# Side-chain changes at a nanobody interface with a thioredoxin family protein

The target is a thioredoxin family protein from Erysipelotrichaceae.

Target sequence: MKQIHTLEEVNQLKNSTKPVVFLWSANWCPDCLYLVPFLDQIEKDNPDFDFYKLDRDELLDEAIDQEILGIPSFTVFKNSKEIGRFVSKLRKTPQEIQEFLNSVKEA

Starting nanobody, numbered sequentially along the chain: QLQLVESGGGLVQAGGSLRLSCTASGSADIMGWFRQGPGKEREFVAVILVGSGITYYVDSVKGRFTISRDNAKNTLYLQMNSLKSEDTAVYYCAASNYSDSDWPYWGKGTRVTVSS

In silico complex, binder last:
């Protein structure tokens, strides 16, 4: 999963006509590290989305603006609109993430 | 209860090298190193995912520090090369299992002092 590092990249990707999934993470976060082995397969199983990883501490102002109240968390953007979110302090399993992505796609 | 005991700290001149060890009383899924410098908050240094061997580092140590593990000895290592005065800190070993939240297990720390 490609990581992005700048607010400019985030703002450009929000404008995408294809849905973009932002994974909010940190390398010190065990719940985030739990997901690392599954991320490539999640991306391959969901070709209707483009996936990007963001470090919550590196992009703190954007995390605040998106109201990322815990990690790991997901937000989905299409045409500069947030079309889904799976935001909490709770660990998220690959199955829960797949169910979330299915719900965004069906909406 | 998982117990973690760090060793290998000491005094070293800038540009030098040091290897820290952390012996664990059992297995863990995730192990890492944190440090706390004088008057600073504790900060993340490095982590290893024990099963896959995947590693991550804080940017300030990339290319200088290497985290590794000896599974047979339940021992975590931090090889620190090209040491700088800003690396002066108490270094803590930490561990977590996938059934845990956050970092429930911590060692008592080992002190590293880098002199110029």
């Amino acid at each position: 999963m490609k990581q992005i590092h700048t607010l400019e990249e985030v703002n450009q990707l929000k404008n995408s006509t294809k849905p973009v999934v932002f994974l909010w993470s940190a390398n010190w976060c065990p719940d985030c590290l739990y997901l690392v082995p599954f991320l490539d397969q999640i991306e391959k199983d969901n070709p209707d989305f483009d996936f990007y990883k963001l470090d919550r501490d590196e992009l703190l102002d954007e995390a605040i603006d998106q109201e990322i109240l815990g990690i790991p968390s997901f937000t989905v953007f299409k045409n500069s609109k947030e079309i889904g979110r799976f935001v909490s302090k709770l660990r998220k399993t690959p199955q829960e993430i797949q169910e979330f992505l299915n719900s965004v796609k069906e909406a | 209860q998982l117990q973690l005991v760090e060793s290998g700290g000491g005094l070293v001149q800038a540009g030098g090298s040091l290897r820290l060890s952390c012996t664990a009383s059992g297995s863990a899924d995730i192990m890492g190193w944190f440090r706390q410098g004088p008057g600073k908050e504790r900060e993340f240094v490095a982590v290893i995912l024990v099963g896959s061997g995947i590693t991550y580092y804080v940017d300030s140590v990339k290319g200088r520090f290497t985290i590794s593990r000896d599974n047979a000895k339940n021992t975590l290592y931090l090889q620190m090369n090209s040491l700088k005065s800003e690396d002066t800190a108490v270094y803590y070993c930490a561990a977590s299992n996938y059934s845990d939240s956050d970092w429930p297990y911590w060692g008592k720390g080992t002190r590293v002092t880098v002199s110029s």

All structures and outcomes described here are computed predictions, and none has been measured.

## The surface around target Asn27 and Pro30

For the binder carrying L49K/Y56Q, predicted association with the target is strongly disfavored relative to the parent, here the starting design. Binder Leu49 and Tyr56 both lie against target Leu33 and Val36, and Tyr56 also meets target Asn27. The variant cannot be placed reliably on the target, possibly because charged and polar groups replace the cover of a nonpolar helical patch.

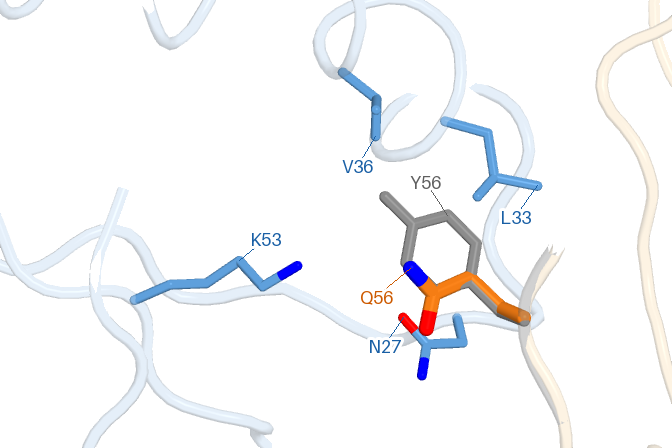
Y56Q laid onto the parent's pose near target Asn27, Leu33, Val36 and Lys53, with the old side chain gray, the new one orange and target residues blue. Dashes in these pictures mark polar contacts in a single prediction; some don't hold up in repeat predictions, and the text doesn't count them.

The Y56Q/S96L variant is predicted to bind tighter than the parent. Binder Gln56 gives up target Leu33 and Val36, keeps Asn27 and forms a hydrogen bond to Lys53. Binder Leu96 rests on target Pro30, a nonpolar ring that serine only grazed. Elsewhere, binder Leu49 trades target Leu33 for Pro37, and binder Ile30 leaves target Pro30. Either the polar bond or the added packing could account for the gain. This variant becomes the parent, and its tolerance of Gln56 points to L49K as the likelier cause of the previous loss.

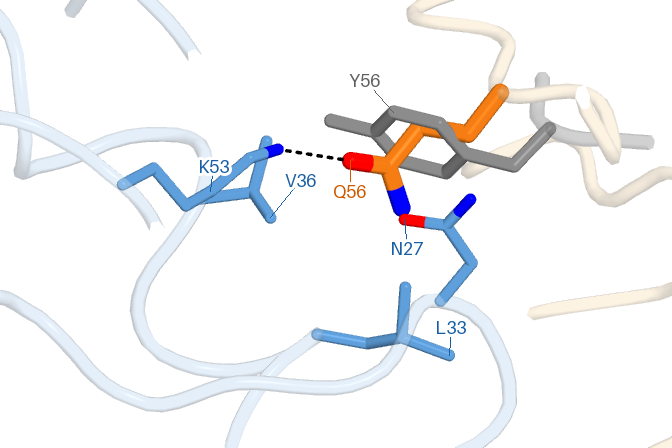
Y56Q beside target Asn27, Leu33, Val36 and Lys53.

The Q56F/W103L changes sharply reduce predicted affinity. In the parent, binder Trp103 lies against target Pro30 and hydrogen-bonds to the backbone of target Trp28. A leucine side chain cannot make that bond, nor can phenylalanine replace the one from binder Gln56 to target Lys53. Either loss may explain why no dependable binding mode emerges.

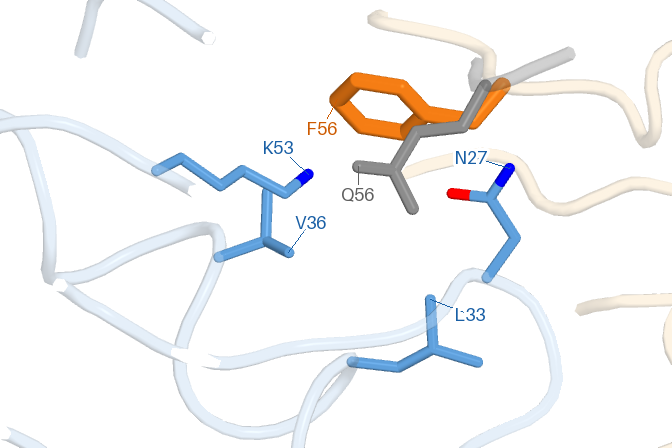
Q56F with target Asn27, Leu33, Val36 and Lys53.

Against the parent, Q56A/W103V is predicted to give a much poorer binder. Its placement on the target is again uncertain. Both new side chains are small and nonpolar, so they probably forfeit the reach of binder Gln56 and Trp103 along with their hydrogen bonds.

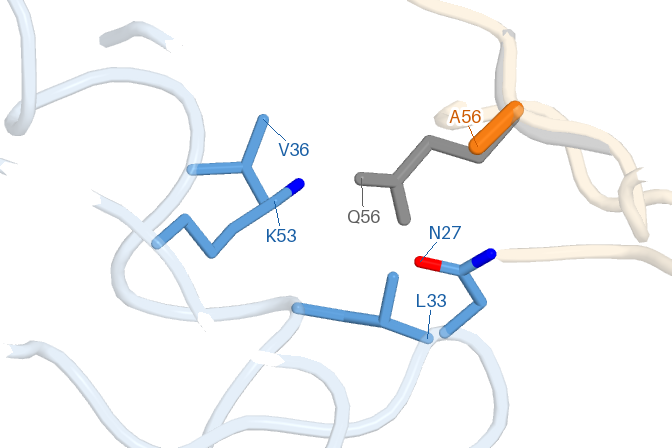
Q56A laid onto the parent's pose, with target Asn27, Leu33, Val36 and Lys53.

## Target Leu33, Tyr34 and the Arg91 loop

Computed affinity after L96I/Y98L stands below that of the parent. Binder Ile96 still contacts target Pro30, and binder Leu98, like the tyrosine before it, meets target Tyr34 and bonds through its backbone to target Arg91. The contacts do not explain the decline.

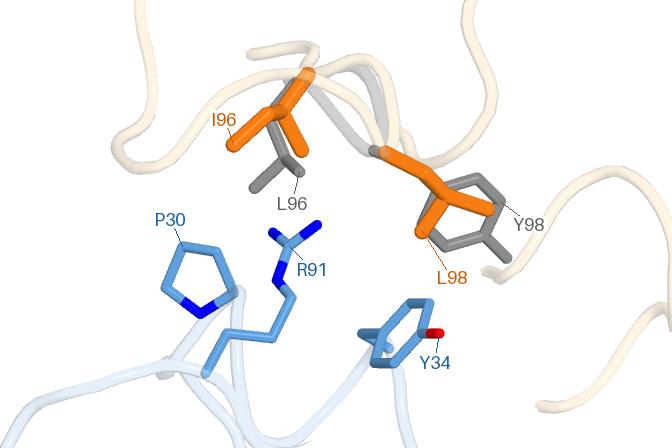
L96I and Y98L with target Pro30, Tyr34 and Arg91.

For the binder carrying Y98E/D100Q, modelled association is about on par with the parent. Both positions keep their backbone hydrogen bonds to target Arg91, which need no particular side chain. Binder Glu98 stays against target Tyr34 and adds a backbone bond to it. Binder Ile30 and Leu96 also reach that tyrosine, and binder Ser101 bonds to target Asp31. The added contacts bring no clear benefit, and the parent is retained.

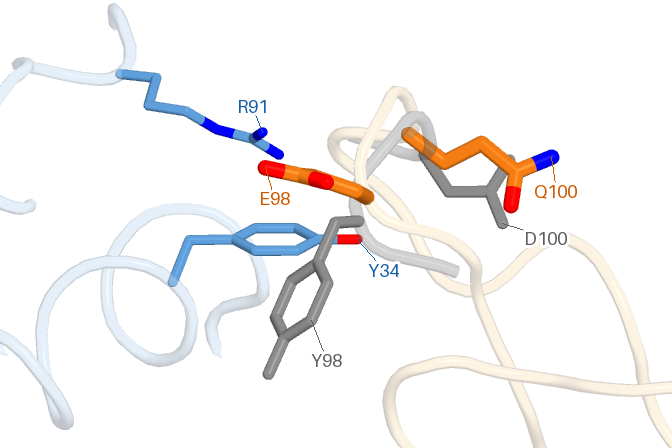
Y98E and D100Q with target Tyr34 and Arg91.

The I30L/Q56Y variant is expected to bind far more weakly than the parent. The restored binder Tyr56 regains target Leu33 and Val36 but lacks the hydrogen bond to Lys53. Binder Leu30 touches target Pro30 as well as Leu33, and binder Leu49 returns to target Leu33, while binder Phe34 loses target Trp28. Fuller packing on the helix may therefore come at the expense of more useful contacts beside it, though neither change can be blamed alone.

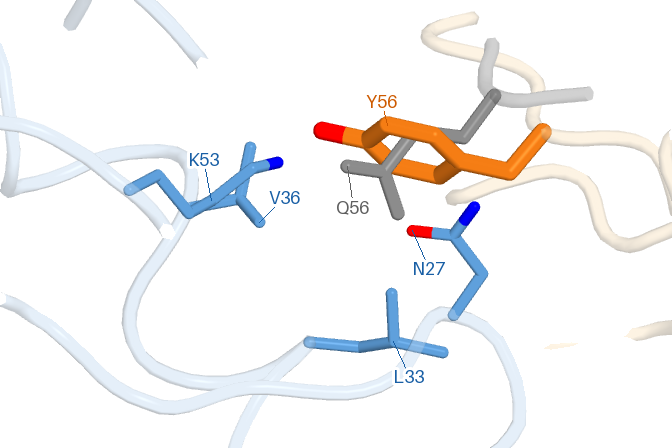
Q56Y beside target Asn27, Leu33, Val36 and Lys53.

The I30M/D102E changes are roughly neutral for predicted affinity and are not carried forward. Binder Met30 takes over the nonpolar contact with target Leu33, and binder residue 102 only brushes target Pro30 as either acid. Binder Tyr98 loses its packing with target Tyr34, and binder Gln56 its bond to target Lys53, which suggests that neither contact is indispensable.

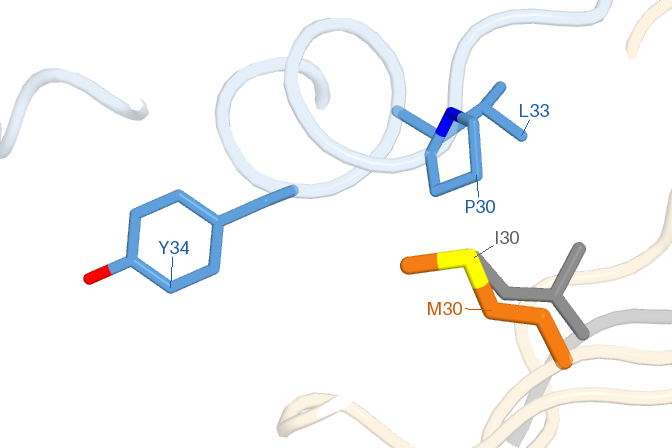
I30M with target Pro30, Leu33 and Tyr34.

## The region of target Asp31 and its neighbors

Against the parent, Y98I/S101R is predicted to give a better binder. Binder Ile98 preserves the packing with target Tyr34 and the backbone bond to target Arg91. Where binder Ser101 hardly reached target Pro30, Arg101 lies along target Asp31, forms a salt bridge with it and donates a hydrogen bond to the backbone of target Lys89. A long, positive side chain meeting an acidic one is the likelier source of the gain, although Ile98 may contribute. This variant becomes the parent.

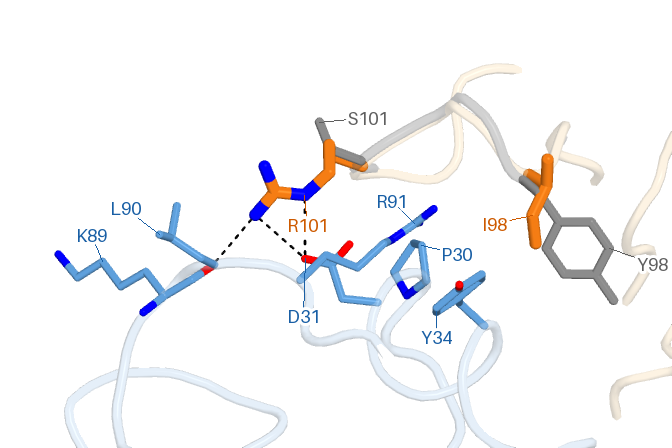
Y98I and S101R with target Pro30, Asp31, Tyr34, Lys89, Leu90 and Arg91.

Modelled affinity after G51S/R101P falls below that of the parent. Binder position 51 has no consistent target contact as glycine or serine. Binder Pro101 merely skims target Pro30, and the arginine's links to target Asp31 and Lys89 are gone. Their loss is a plausible cause, although either change could also alter the shape of its loop.

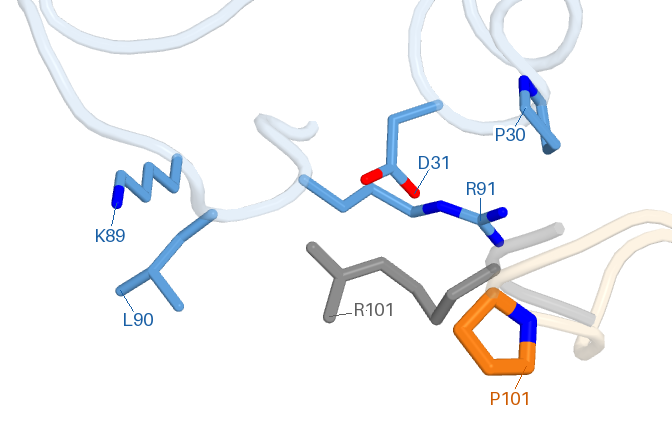
R101P with target Pro30, Asp31, Lys89, Leu90 and Arg91.

For the binder carrying Q56F/W103S, predicted association is strongly disfavored relative to the parent. No well-defined complex results, even with binder Arg101 present. Serine is probably too short to stand in for binder Trp103 at target Trp28 and Pro30, and phenylalanine again removes the polar group facing target Lys53.

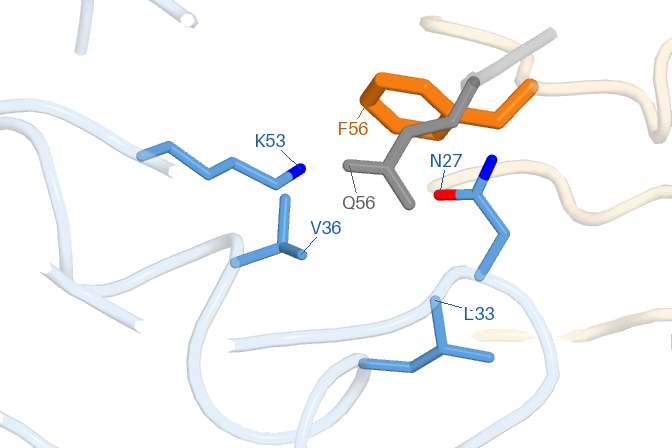
Q56F near target Asn27, Leu33, Val36 and Lys53.

## The target helix through Pro37 and its flanks

The V47M/I54L variant is predicted to bind much more weakly than the parent. Before the changes, binder Val47 sits on target Leu33, and binder Ile54 covers target Val36 and Pro37. The replacements are also hydrophobic, yet the variant has no reliable bound arrangement. This patch may select for shape, since both original side chains branch next to the backbone and neither replacement does.

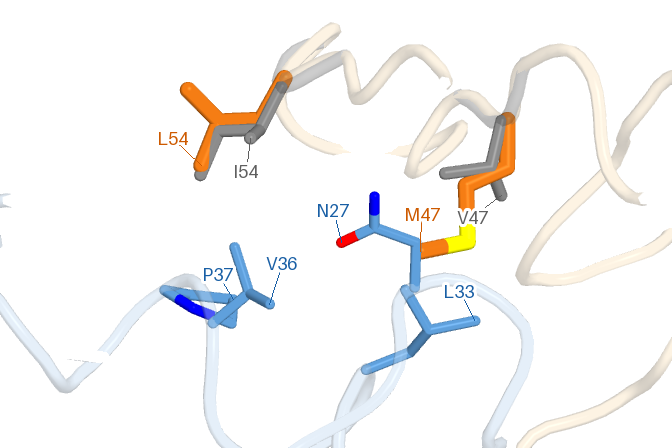
V47M and I54L laid onto the parent's pose, with target Asn27, Leu33, Val36 and Pro37.

The L49R/R101G changes greatly reduce computed affinity. The bound geometry is uncertain, so any explanation rests on the parent's contacts. Arginine at binder position 49 would bring a charge to nonpolar target Val36 and Pro37, recalling the L49K variant, while binder Gly101 has no side chain to offer target Asp31. The value of a positive charge appears to depend on what it faces.

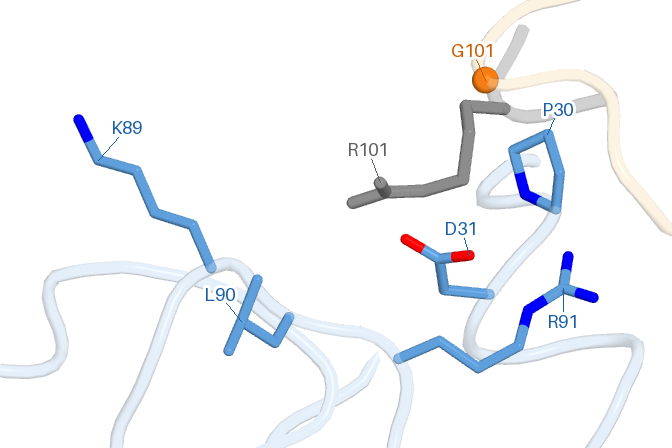
R101G laid onto the parent's pose, with target Pro30, Asp31, Lys89, Leu90 and Arg91.

Against the parent, I98D/R101E is predicted to yield a poorer binder. Binder Asp98 replaces the isoleucine's contacts with a salt bridge to target Arg91 and a backbone bond to target Tyr34. That tyrosine also gains a hydrogen bond from binder Asp29 and packing from binder Ile30 and Leu96. Binder Glu101, however, loses target Asp31 and Lys89 and only grazes Pro30. The new contacts apparently fail to make up for those lost, and the glutamate may also be repelled by target Asp31.

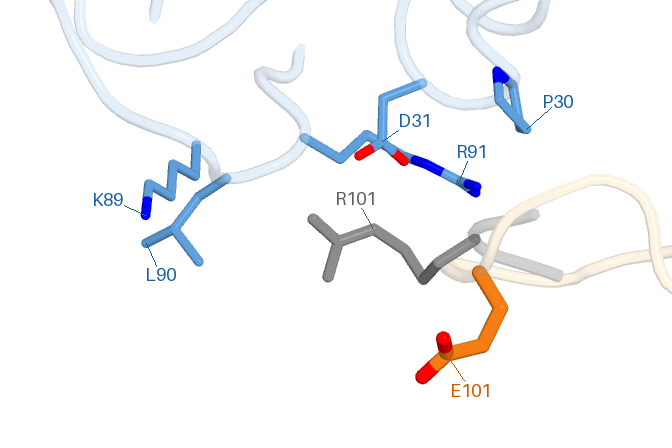
R101E with target Pro30, Asp31, Lys89, Leu90 and Arg91.

Predicted affinity after I54W/R101A stands far below that of the parent. Binder Trp54 keeps target Val36 but exchanges Pro37 for Leu33, and binder Gln56 loses its bond to target Lys53. Binder Ala101 cannot reach target Asp31 or Lys89. The drop exceeds those of the variants with R101P or R101E, which suggests that the bulky indole adds a cost of its own.

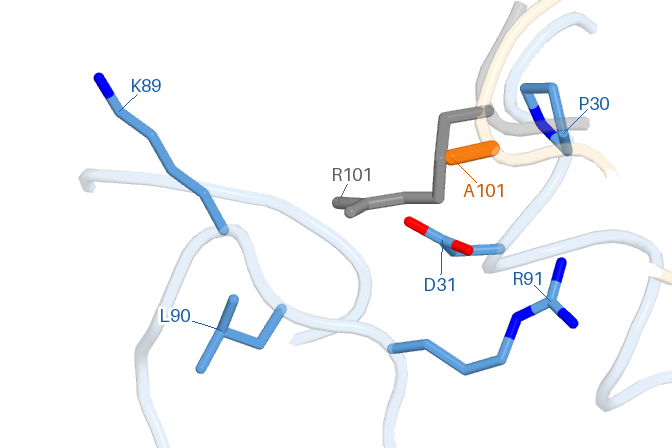
R101A with target Pro30, Asp31, Lys89, Leu90 and Arg91.

For the binder carrying Q56Y/W103Y, modelled association is heavily disfavored relative to the parent. The variant settles into no trustworthy position on the target. Tyrosine is aromatic and can donate a hydrogen bond, but its geometry may not reproduce the fit of binder Trp103 to target Pro30 and the Trp28 backbone. Q56Y also accompanies an earlier large loss, so either change may be responsible.

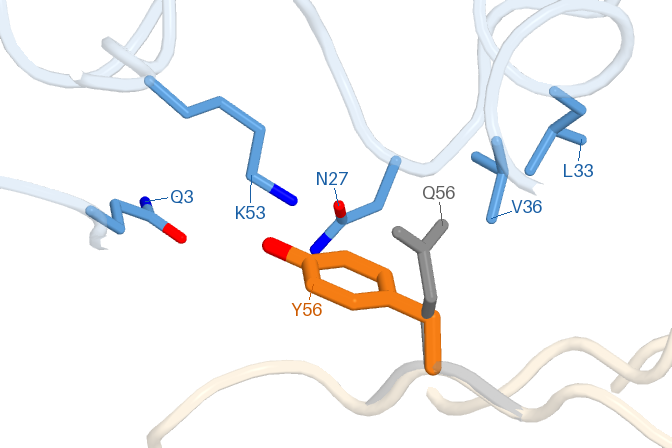
Q56Y laid onto the parent's pose, with target Gln3, Asn27, Leu33, Val36 and Lys53.

The I30A/Q56H variant is expected to bind far more weakly than the parent. Its contacts cannot be assigned with confidence. Alanine probably falls short of target Leu33, which binder Ile30 covers, and a rigid histidine ring may not follow the flexible glutamine to target Asn27 and Lys53.

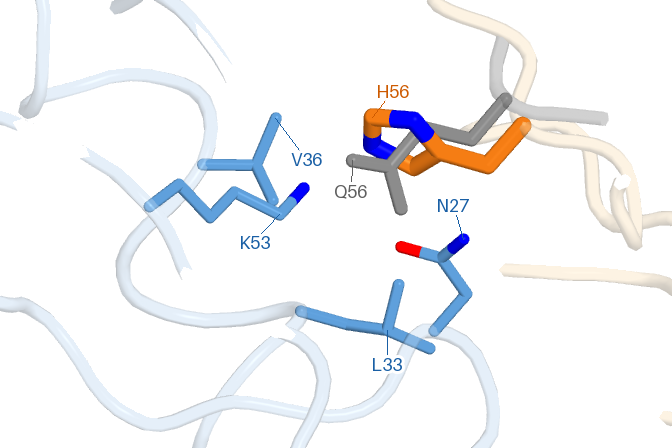
Q56H with target Asn27, Leu33, Val36 and Lys53.

## The interface as a whole

The best design carries Y56Q/S96L/Y98I/S101R. It is predicted to bind far better than the starting nanobody, and its interface is modelled with moderate confidence.

Final sequence: QLQLVESGGGLVQAGGSLRLSCTASGSADIMGWFRQGPGKEREFVAVILVGSGITQYVDSVKGRFTISRDNAKNTLYLQMNSLKSEDTAVYYCAALNISDRDWPYWGKGTRVTVSS

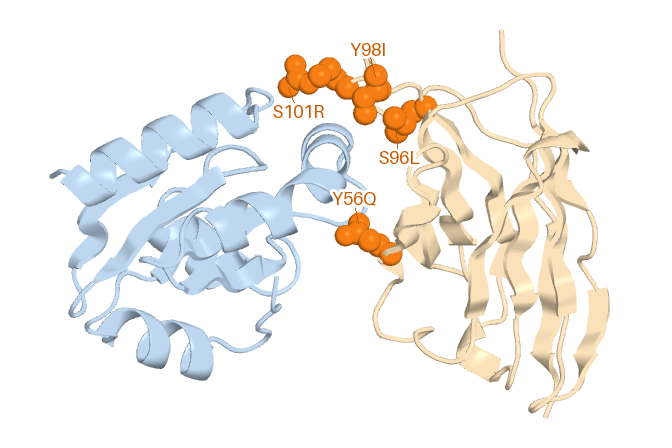
The final complex, with the target pale blue, the binder pale orange and the side chains that differ from the start as orange spheres.

The predictions favor a binder that covers target Leu33, Val36 and Pro37 with medium-sized aliphatic side chains, here binder Ile30, Val47, Leu49 and Ile54, with methionine tolerated at position 30. Next to this patch, binder Phe34 and Phe44 meet target Trp28, binder Leu96 and Trp103 cover target Pro30, and the binder's indole bonds to the target Trp28 backbone.

At the polar edges, the predictions favor glutamine at binder position 56, facing target Asn27 and Lys53, and arginine at 101, facing target Asp31. Binder positions 98 and 100 hold target Arg91 through their backbones and accept more varied side chains, with isoleucine and aspartate in the best design.

The predictions disfavor variants with a positive charge at binder position 49, reshaped or bulkier residues at 47 and 54, a ring at 56, or the loss of Arg101 or Trp103. These preferences are inferred from paired changes, and Trp103 is never changed without Gln56. Additional contacts alone do not ensure higher predicted affinity, which appears to depend more on matching shape and charge to each part of the target.